Editing a nanobody against a Turicibacter LpdD-like protein

The target is the LpdD-like chaperone-like domain-containing protein from Turicibacter.

Target sequence: MMQLSKLFHQHTISVKIQEIGNDLNICIFGGDEPHIGAVALGIPITLPHDPLTQTSSVSLMTVPGHKEDEFALRVARQLAKQLNKVIVVSCGIHIQDIKKEEIFQLSELLDDIINELLSVLA

Starting nanobody, numbered sequentially rather than by an antibody scheme: QVQLVESGGGSVQAGGSLRLSCAASGKISDIGLYGWFRQAPGKEREGVAALYPYSGSTYYADSVKGRFTVSLDNAKNTVYLQMNSLKPEDTALYYCAATNFEFDVPLKAKHYTYWGQGTQVTVSA

Structure prediction before any mutation:
Amino acid sequence: MMQLSKLFHQHTISVKIQEIGNDLNICIFGGDEPHIGAVALGIPITLPHDPLTQTSSVSLMTVPGHKEDEFALRVARQLAKQLNKVIVVSCGIHIQDIKKEEIFQLSELLDDIINELLSVLA
Amino acid sequence: QVQLVESGGGSVQAGGSLRLSCAASGKISDIGLYGWFRQAPGKEREGVAALYPYSGSTYYADSVKGRFTVSLDNAKNTVYLQMNSLKPEDTALYYCAATNFEFDVPLKAKHYTYWGQGTQVTVSA
Repeated sequence: MMQLSKLFHQHTISVKIQEIGNDLNICIFGGDEPHIGAVALGIPITLPHDPLTQTSSVSLMTVPGHKEDEFALRVARQLAKQLNKVIVVSCGIHIQDIKKEEIFQLSELLDDIINELLSVLA
Repeated sequence: QVQLVESGGGSVQAGGSLRLSCAASGKISDIGLYGWFRQAPGKEREGVAALYPYSGSTYYADSVKGRFTVSLDNAKNTVYLQMNSLKPEDTALYYCAATNFEFDVPLKAKHYTYWGQGTQVTVSA
């Protein structure tokens, strides 16, 4: 198991990664009242007509009234594609009264987290 | 990015002590794990000790438990390896390493992103 923690304003965003054989079970959480808002399953796919090109198929389940779906989807898609692994992502980030510019900054932080994960897991 | 610079290596007789230092600079606030590794001539690099900066927890290879102690001085951003009761088998090039991730198995070199240049430790019989 591995873990990464990032400071986002006054909140800690945590990522816990559990290996299940070759595959990854990932939990991303933080903020003031964290609870699961989305779960994504990423499955790597090699295209039949181009066996050197790898992409991914992602299934998304959301909890009504939560906004983590785009984050879970993005992480699962990118990691499944780039690592050629089955990836499950559970995401629960809640920041009360979050502003639009803060949502954008959080999205940039998640991209940084994806890149850090790729650098250590690839 | 993080830079690591080791010092404190040298020659000592068996039974002696040395303290290695690793000065860390750059974006060190994100480091989740420091590690000490060593490589003897003709052997694979092996993990020696690790320290988790957030909790202060430490981990040691079986071959050095009770003899080596890893510590961190936060004010100086310096990781130390105190090596006591040295044996000729401890002769190696010693490396400081760091990563932003906390690993539950902390002595795997492939998990570390940042590496020092190494400092030589030689223990004579």

Every structure and binding outcome described here is a computational prediction, not a measurement.

Trial 1 makes F103W+D104Y in the binder's CDR3 loop. F103 rests against target M2, while D104 touches target M1 and hydrogen-bonds to its backbone. As far as binding goes, the pair is predicted to be detrimental, so the starting design remains the reference, meaning the best design so far. The variant cannot be placed reliably on the target. Two larger side chains may crowd the start of the target chain, though neither can be blamed individually.

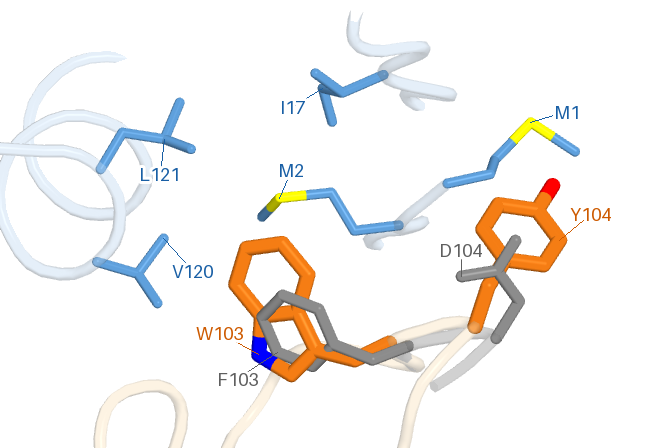
F103W+D104Y is laid onto the reference pose near target M1, M2 and V120, with old side chains gray, new ones orange and target residues blue. Dashes in these pictures mark polar contacts in a single prediction; the text goes by what most predictions agree on, which may be fewer bonds.

Trial 2 tries N100S+F103M. Binder N100 hydrogen-bonds to target E116, and F103 touches target M2. In predicted binding, this is neither a gain nor a loss, and the reference stays. S100 keeps the bond, M103 still meets M2, and binder F101 additionally reaches target I17. Each replacement seems able to do the old job, one polar and one hydrophobic.

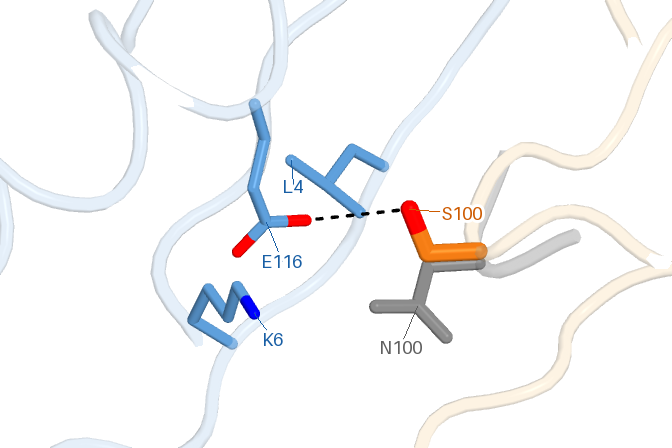
N100S is shown with target L4, K6 and E116.

Trial 3 makes F101T+E102N. The binder's F101 ring sits among target M2, L4, E116, L117 and V120, between strand and helix, while E102 pairs backbone to backbone with target Q3. Modelling suggests poorer binding, and the edits are dropped. No dependable pose emerges. Asparagine could in principle keep a backbone bond, but threonine is probably too small and polar to replace the ring.

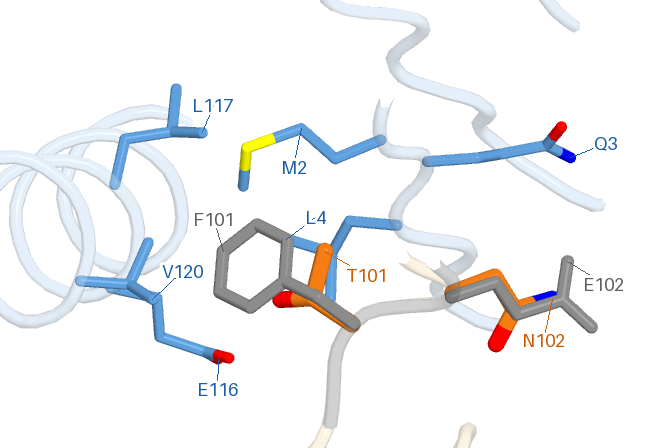
F101T+E102N is laid onto the reference pose among target M2, Q3, L4, E116, L117 and V120.

Trial 4 tries F103T+H111Y, both in CDR3. F103 lies against target M2, and H111 has no consistent partner. The computed verdict is a gain, and this variant becomes the reference. T103 hydrogen-bonds to the backbone of target M1, while Y111 lies against target M2 and E19 and hydrogen-bonds to the latter. Elsewhere, binder K110 forms a salt bridge with E19, and binder F101 and T113 reach target I17 and V120, respectively. Tyrosine's ring and hydroxyl plausibly suit this partly greasy, partly charged patch, although this trial cannot divide the credit.

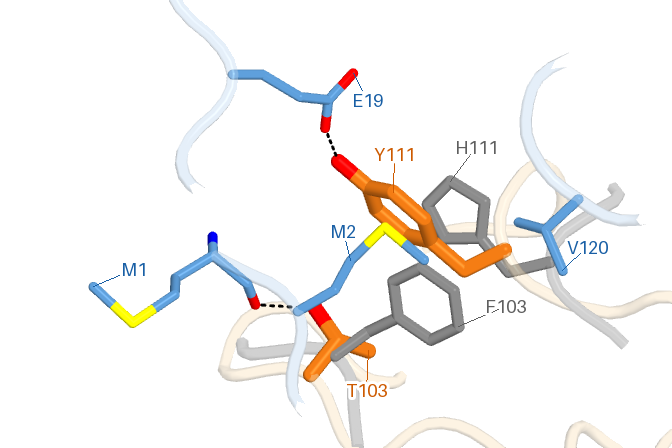
F103T+H111Y is shown with target M1, M2, E19 and V120.

Trial 5 makes D104P. Binder D104 touches target M1 and bonds to its backbone through both main chain and side chain. With proline present, the binder's hold is expected to loosen, so aspartate stays. P104 still touches M1, but both hydrogen bonds vanish, as do the polar links to target E19 and the contact with target I17. Proline lacks an amide hydrogen and restricts the backbone, which may unsettle the rest of the loop.

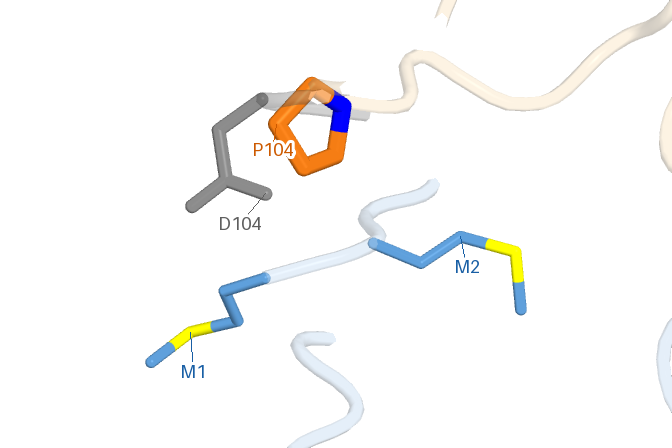
D104P is shown beside target M1 and M2.

Trial 6 tries T113N, at a CDR3 position that touches V120 on the target helix. The variant's affinity is estimated to be far higher than that of the reference, which it replaces. N113 keeps the V120 contact and also touches and hydrogen-bonds to target S119. An amide reaches farther than threonine's hydroxyl, which probably brings the serine within range.

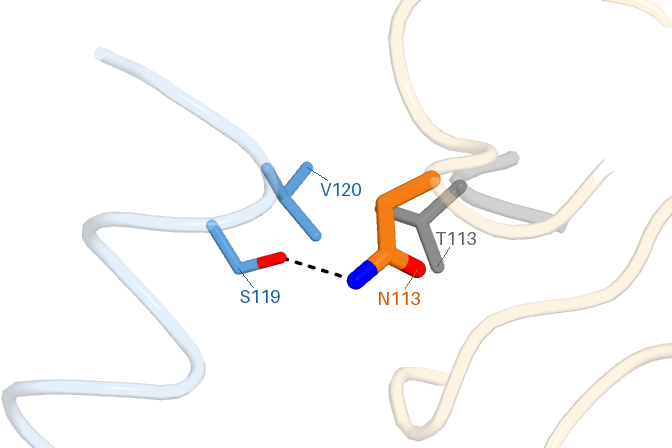
T113N is shown beside target S119 and V120.

Trial 7 makes F101M. The binder's ring now contacts target M2, L4, I17, E116, L117 and V120. For binding, the edit is predicted to be strongly detrimental, and it is discarded. M101 loses I17 and E116 while keeping the others. Hydrophobicity alone seems insufficient here, perhaps because a flexible chain fills the site less well than a flat, rigid ring.

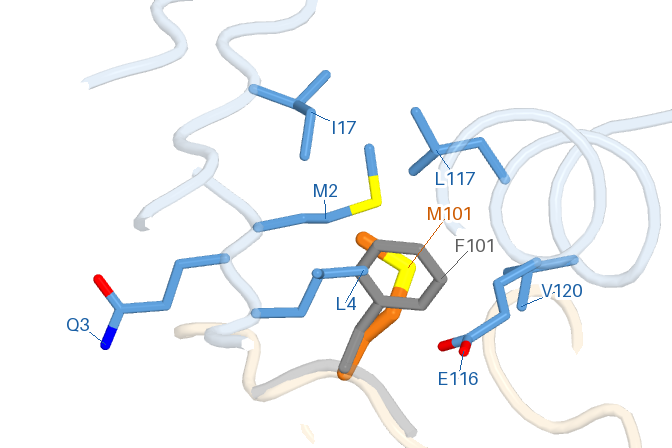
F101M is shown among target M2, L4, I17, E116, L117 and V120.

Trial 8 tries N100R+E102F. In the reference, binder N100 only grazes target L4 and E116, while E102 holds target Q3 through backbone pairing and a further hydrogen bond. In modelled binding, this is a large step backward, and neither edit is kept. R100 forms a salt bridge with E116 but brings its positive charge close to target K6. F102 rests against Q3 and retains only the backbone bond, and binder D104 loses its backbone pairing with target M1. Repulsion and lost hydrogen bonds could each outweigh the new bridge.

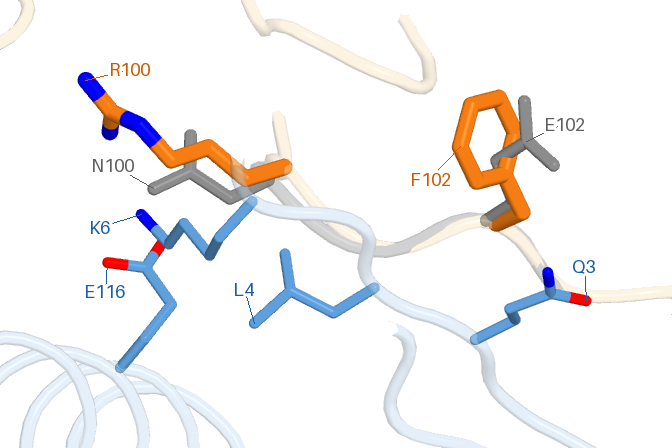
N100R+E102F is shown with target Q3, L4, K6 and E116.

Trial 9 makes D30N+T99K. D30, in the binder's CDR1, forms a salt bridge with target K6 but lies near the similarly charged target E116. T99, in CDR3, just brushes target V120. The calculation suggests much poorer binding, so the reference stands. With no trustworthy pose, the cause is uncertain. Removing the acid would forfeit the bridge, and a long lysine may fit badly beside valine.

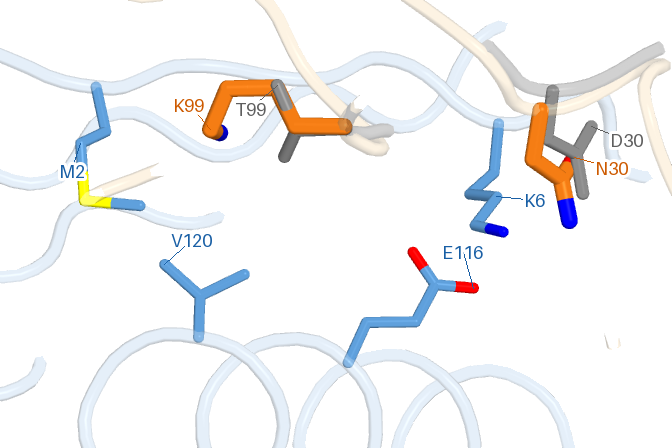
D30N+T99K is laid onto the reference pose near target M2, K6, E116 and V120.

Trial 10 tries N100R+K110S. Binder N100 lightly touches target L4 and E116, and K110 forms a salt bridge with target E19. The predicted verdict is neutral, and the reference is unchanged. S110 gives up its bridge and merely skims target V120, while R100 gains a bridge to E116. Binder N113 and Y114 also hydrogen-bond to E116, and F101 reaches target Q3. Gains and losses may cancel, and arginine at 100 appears tolerable in this setting.

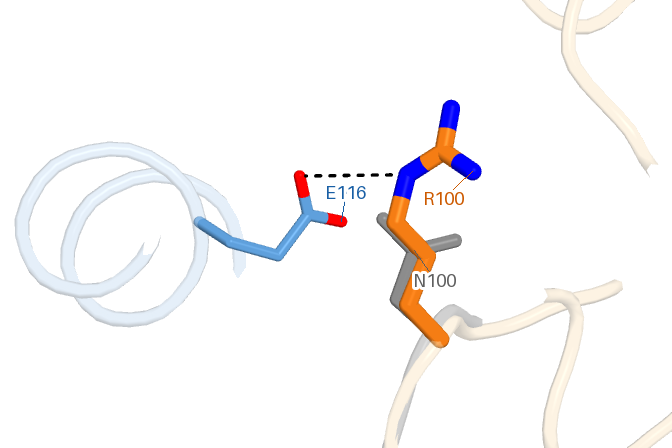
N100R is shown beside target E116.

Trial 11 makes Y111H, restoring the original residue where the binder's tyrosine touches target M2 and E19 and bonds to E19. With histidine back, the binder's grip is predicted to loosen, so tyrosine stays. H111 keeps the M2 contact and the hydrogen bond but no longer nestles against E19. This isolates one edit from trial 4 and suggests that the larger ring contributes useful packing.

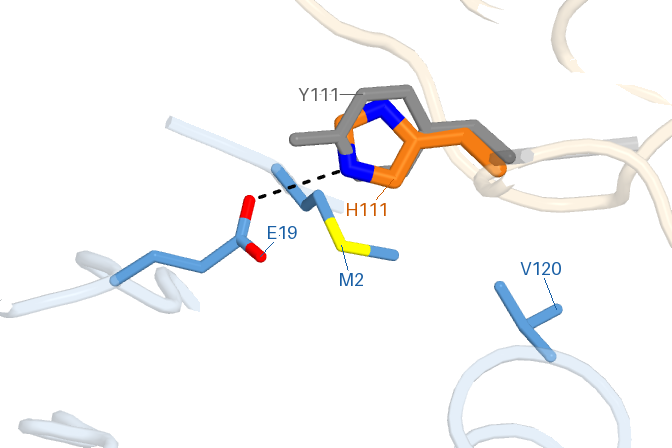
Y111H is shown with target M2, E19 and V120.

Trial 12 tries D30Y+F101I. Binder D30 pairs with target K6 near target E116, and F101 fills the site between the target's strand and helix. Affinity is estimated to be far lower than that of the reference, and the pair is dropped. Y30 leans on K6 without a salt bridge, while I101 reaches only target M2 and V120. Both the lost charge pairing and the thinner packing could contribute.

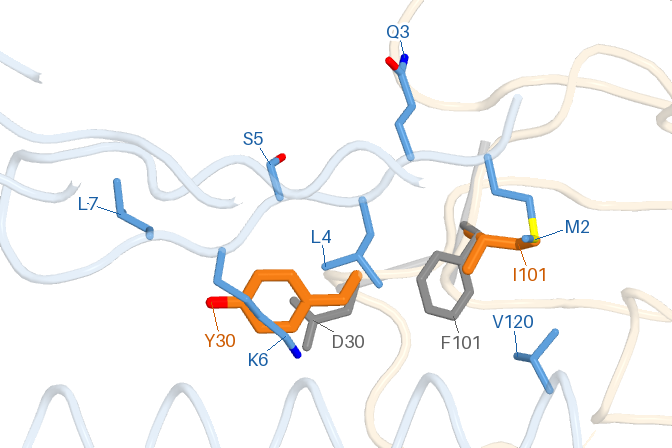
D30Y+F101I is shown with target M2, L4, K6 and V120.

Trial 13 makes F101Y, adding a hydroxyl to the binder ring that meets target M2, L4, I17, E116, L117 and V120. Where binding is concerned, the edit is computed to be highly detrimental, and phenylalanine stays. The variant has no convincing placement. The site may offer neither room nor a hydrogen-bond partner for a polar group at the ring's tip.

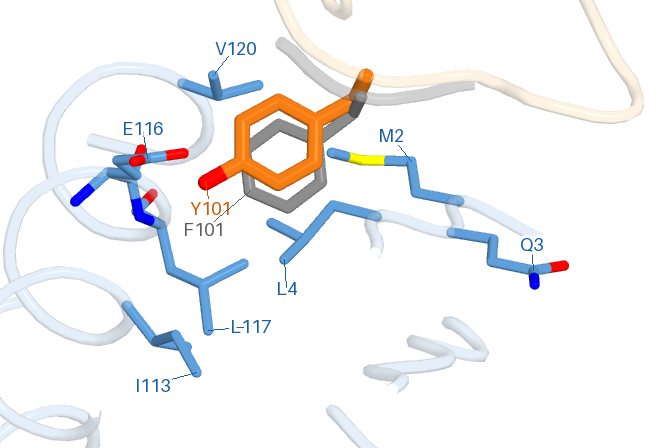
F101Y is shown among target M2, L4, I113, E116, L117 and V120.

Trial 14 tries T103N+Y111N. Binder T103 bonds to the backbone of target M1, and Y111 spans target M2 and E19. Predicted binding takes a large step back from the reference, which is retained. The pose is too uncertain to assign contacts. Losing the ring at 111 is a plausible cause, in line with trial 11, but T103N may share responsibility.

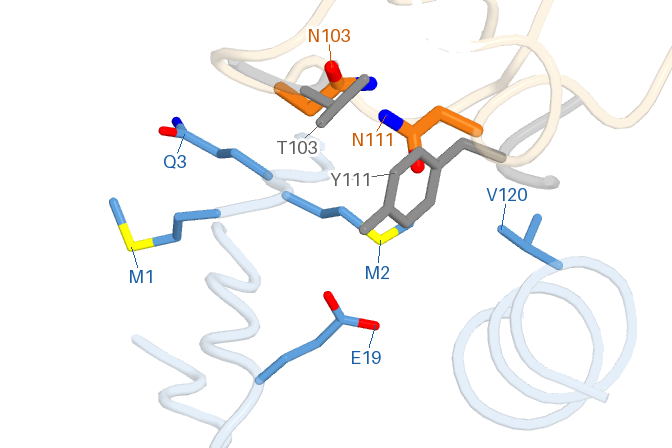
T103N+Y111N is shown with target M1, M2, Q3, E19 and V120.

Trial 15 makes E102F alone, where the binder's glutamate has both backbone pairing and another hydrogen bond with target Q3. Modelling points to much poorer binding, and the edit is rejected. F102 keeps only the backbone bond. A polar partner for Q3 therefore seems important, and this edit could be enough to account for trial 8.

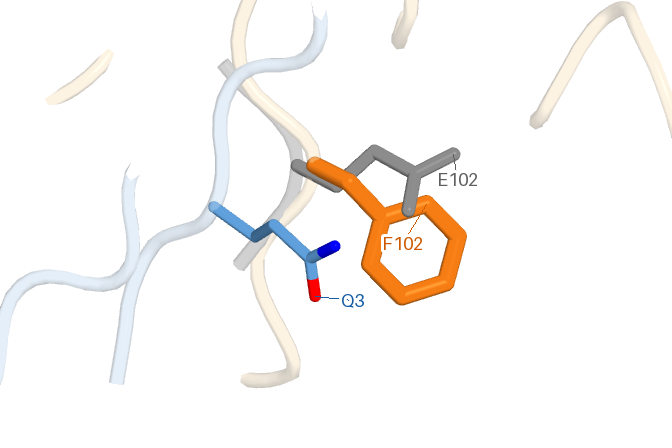
E102F is shown beside target Q3.

Trial 16 tries F101I alone, replacing the binder ring that lies between target M2, L4 and I17 and the target helix. The computed verdict is a loss, and the reference holds. I101 touches only target M2 and V120, probably because it is too short to span the site. The larger loss in trial 12 suggests that D30Y carries its own cost. The contacts do not explain why isoleucine fares less badly than methionine, which keeps more of them.

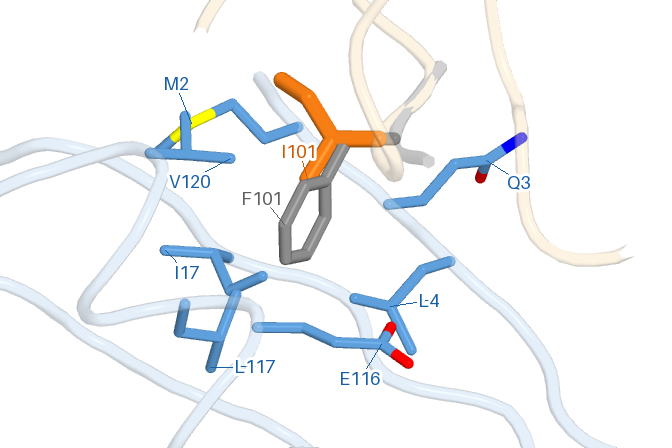
F101I is shown among target M2, L4, I17, E116, L117 and V120.

Trial 17 makes E102G+Y111T. Binder E102 hydrogen-bonds to target Q3, and Y111 engages target M2 and E19. With both edits present, the binder's hold is expected to weaken greatly, so neither is carried forward. No reliable arrangement is found. Glycine removes a polar side chain and may slacken the loop, while threonine probably cannot cover the surface that tyrosine does.

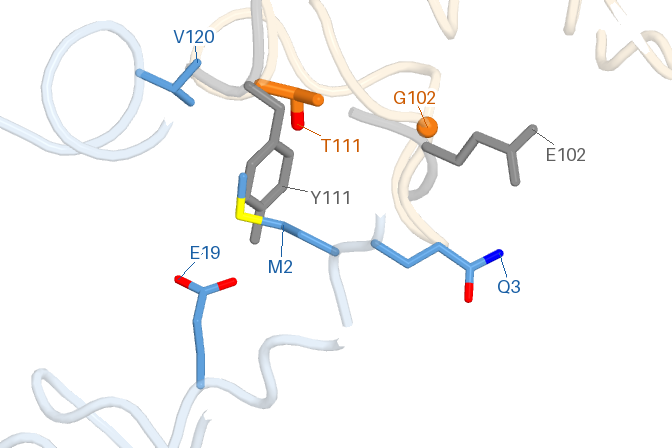
E102G+Y111T is laid onto the reference pose near target M2, Q3, E19 and V120.

Trial 18 tries I28T+T103V. I28, in the binder's CDR1, has no lasting target contact, and T103 bonds to the backbone of target M1. Affinity is estimated to be higher than that of the reference, and both edits are kept. T28 also lacks a steady partner, and V103 only grazes target M1 and M2. Binder F101 gains contact with target Q3, while binder D30 loses its salt bridge to target K6. These contacts do not readily explain the gain, and neither edit can be credited alone.

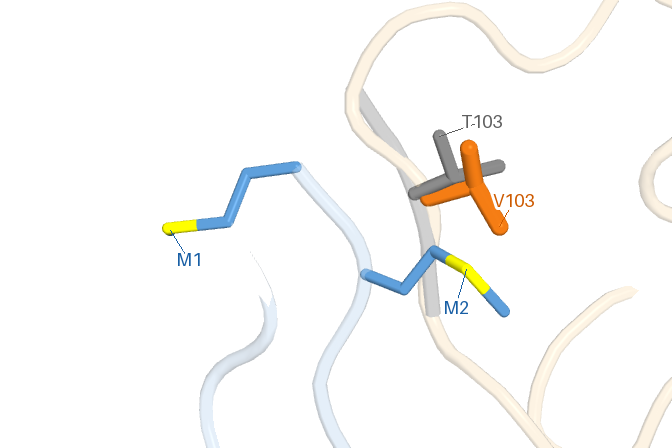
T103V is shown beside target M1 and M2.

The best design overall is that of trial 18, which carries I28T+F103V+H111Y+T113N relative to the start. It is predicted to bind far better than the starting nanobody, and its interface is modelled with confidence.

Final sequence: QVQLVESGGGSVQAGGSLRLSCAASGKTSDIGLYGWFRQAPGKEREGVAALYPYSGSTYYADSVKGRFTVSLDNAKNTVYLQMNSLKPEDTALYYCAATNFEVDVPLKAKYYNYWGQGTQVTVSA

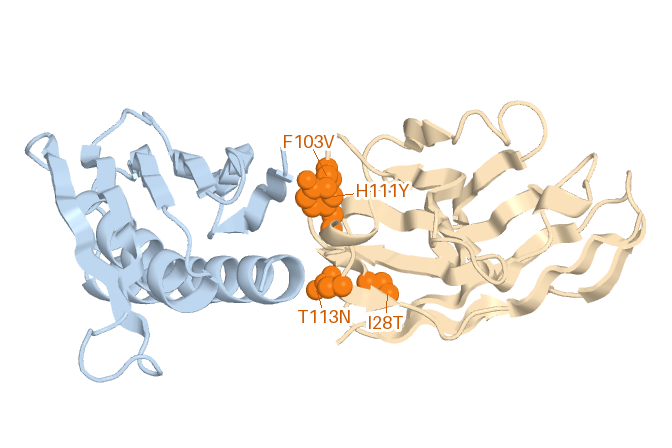
The final complex is shown with the target pale blue, the binder pale orange and the side chains that differ from the start as orange spheres.

The predictions favor a binder whose CDR3 grips the beginning of the target chain and the neighboring helix. At its center they favor phenylalanine at 101, set among target M2, L4, I17, L117 and V120. Polar links surround that ring: binder E102 bonds to target Q3, D104 to the backbone of target M1, and N113 to target S119. Binder Y111 supplies both a ring and a hydroxyl for target M2 and E19, with K110 adding a salt bridge to the same glutamate. Binder positions 100 and 103 appear more tolerant, and the better designs carry a small, branched threonine or valine at 103.

The predictions disfavor methionine, isoleucine or tyrosine at binder position 101, phenylalanine at 102, proline at 104 and smaller residues at 111. Replacing D30 also calls for caution, although it is tested only alongside other edits. Salt bridges alone are a poor guide to this target, since a variant can gain one and fare worse, or lose one and fare better.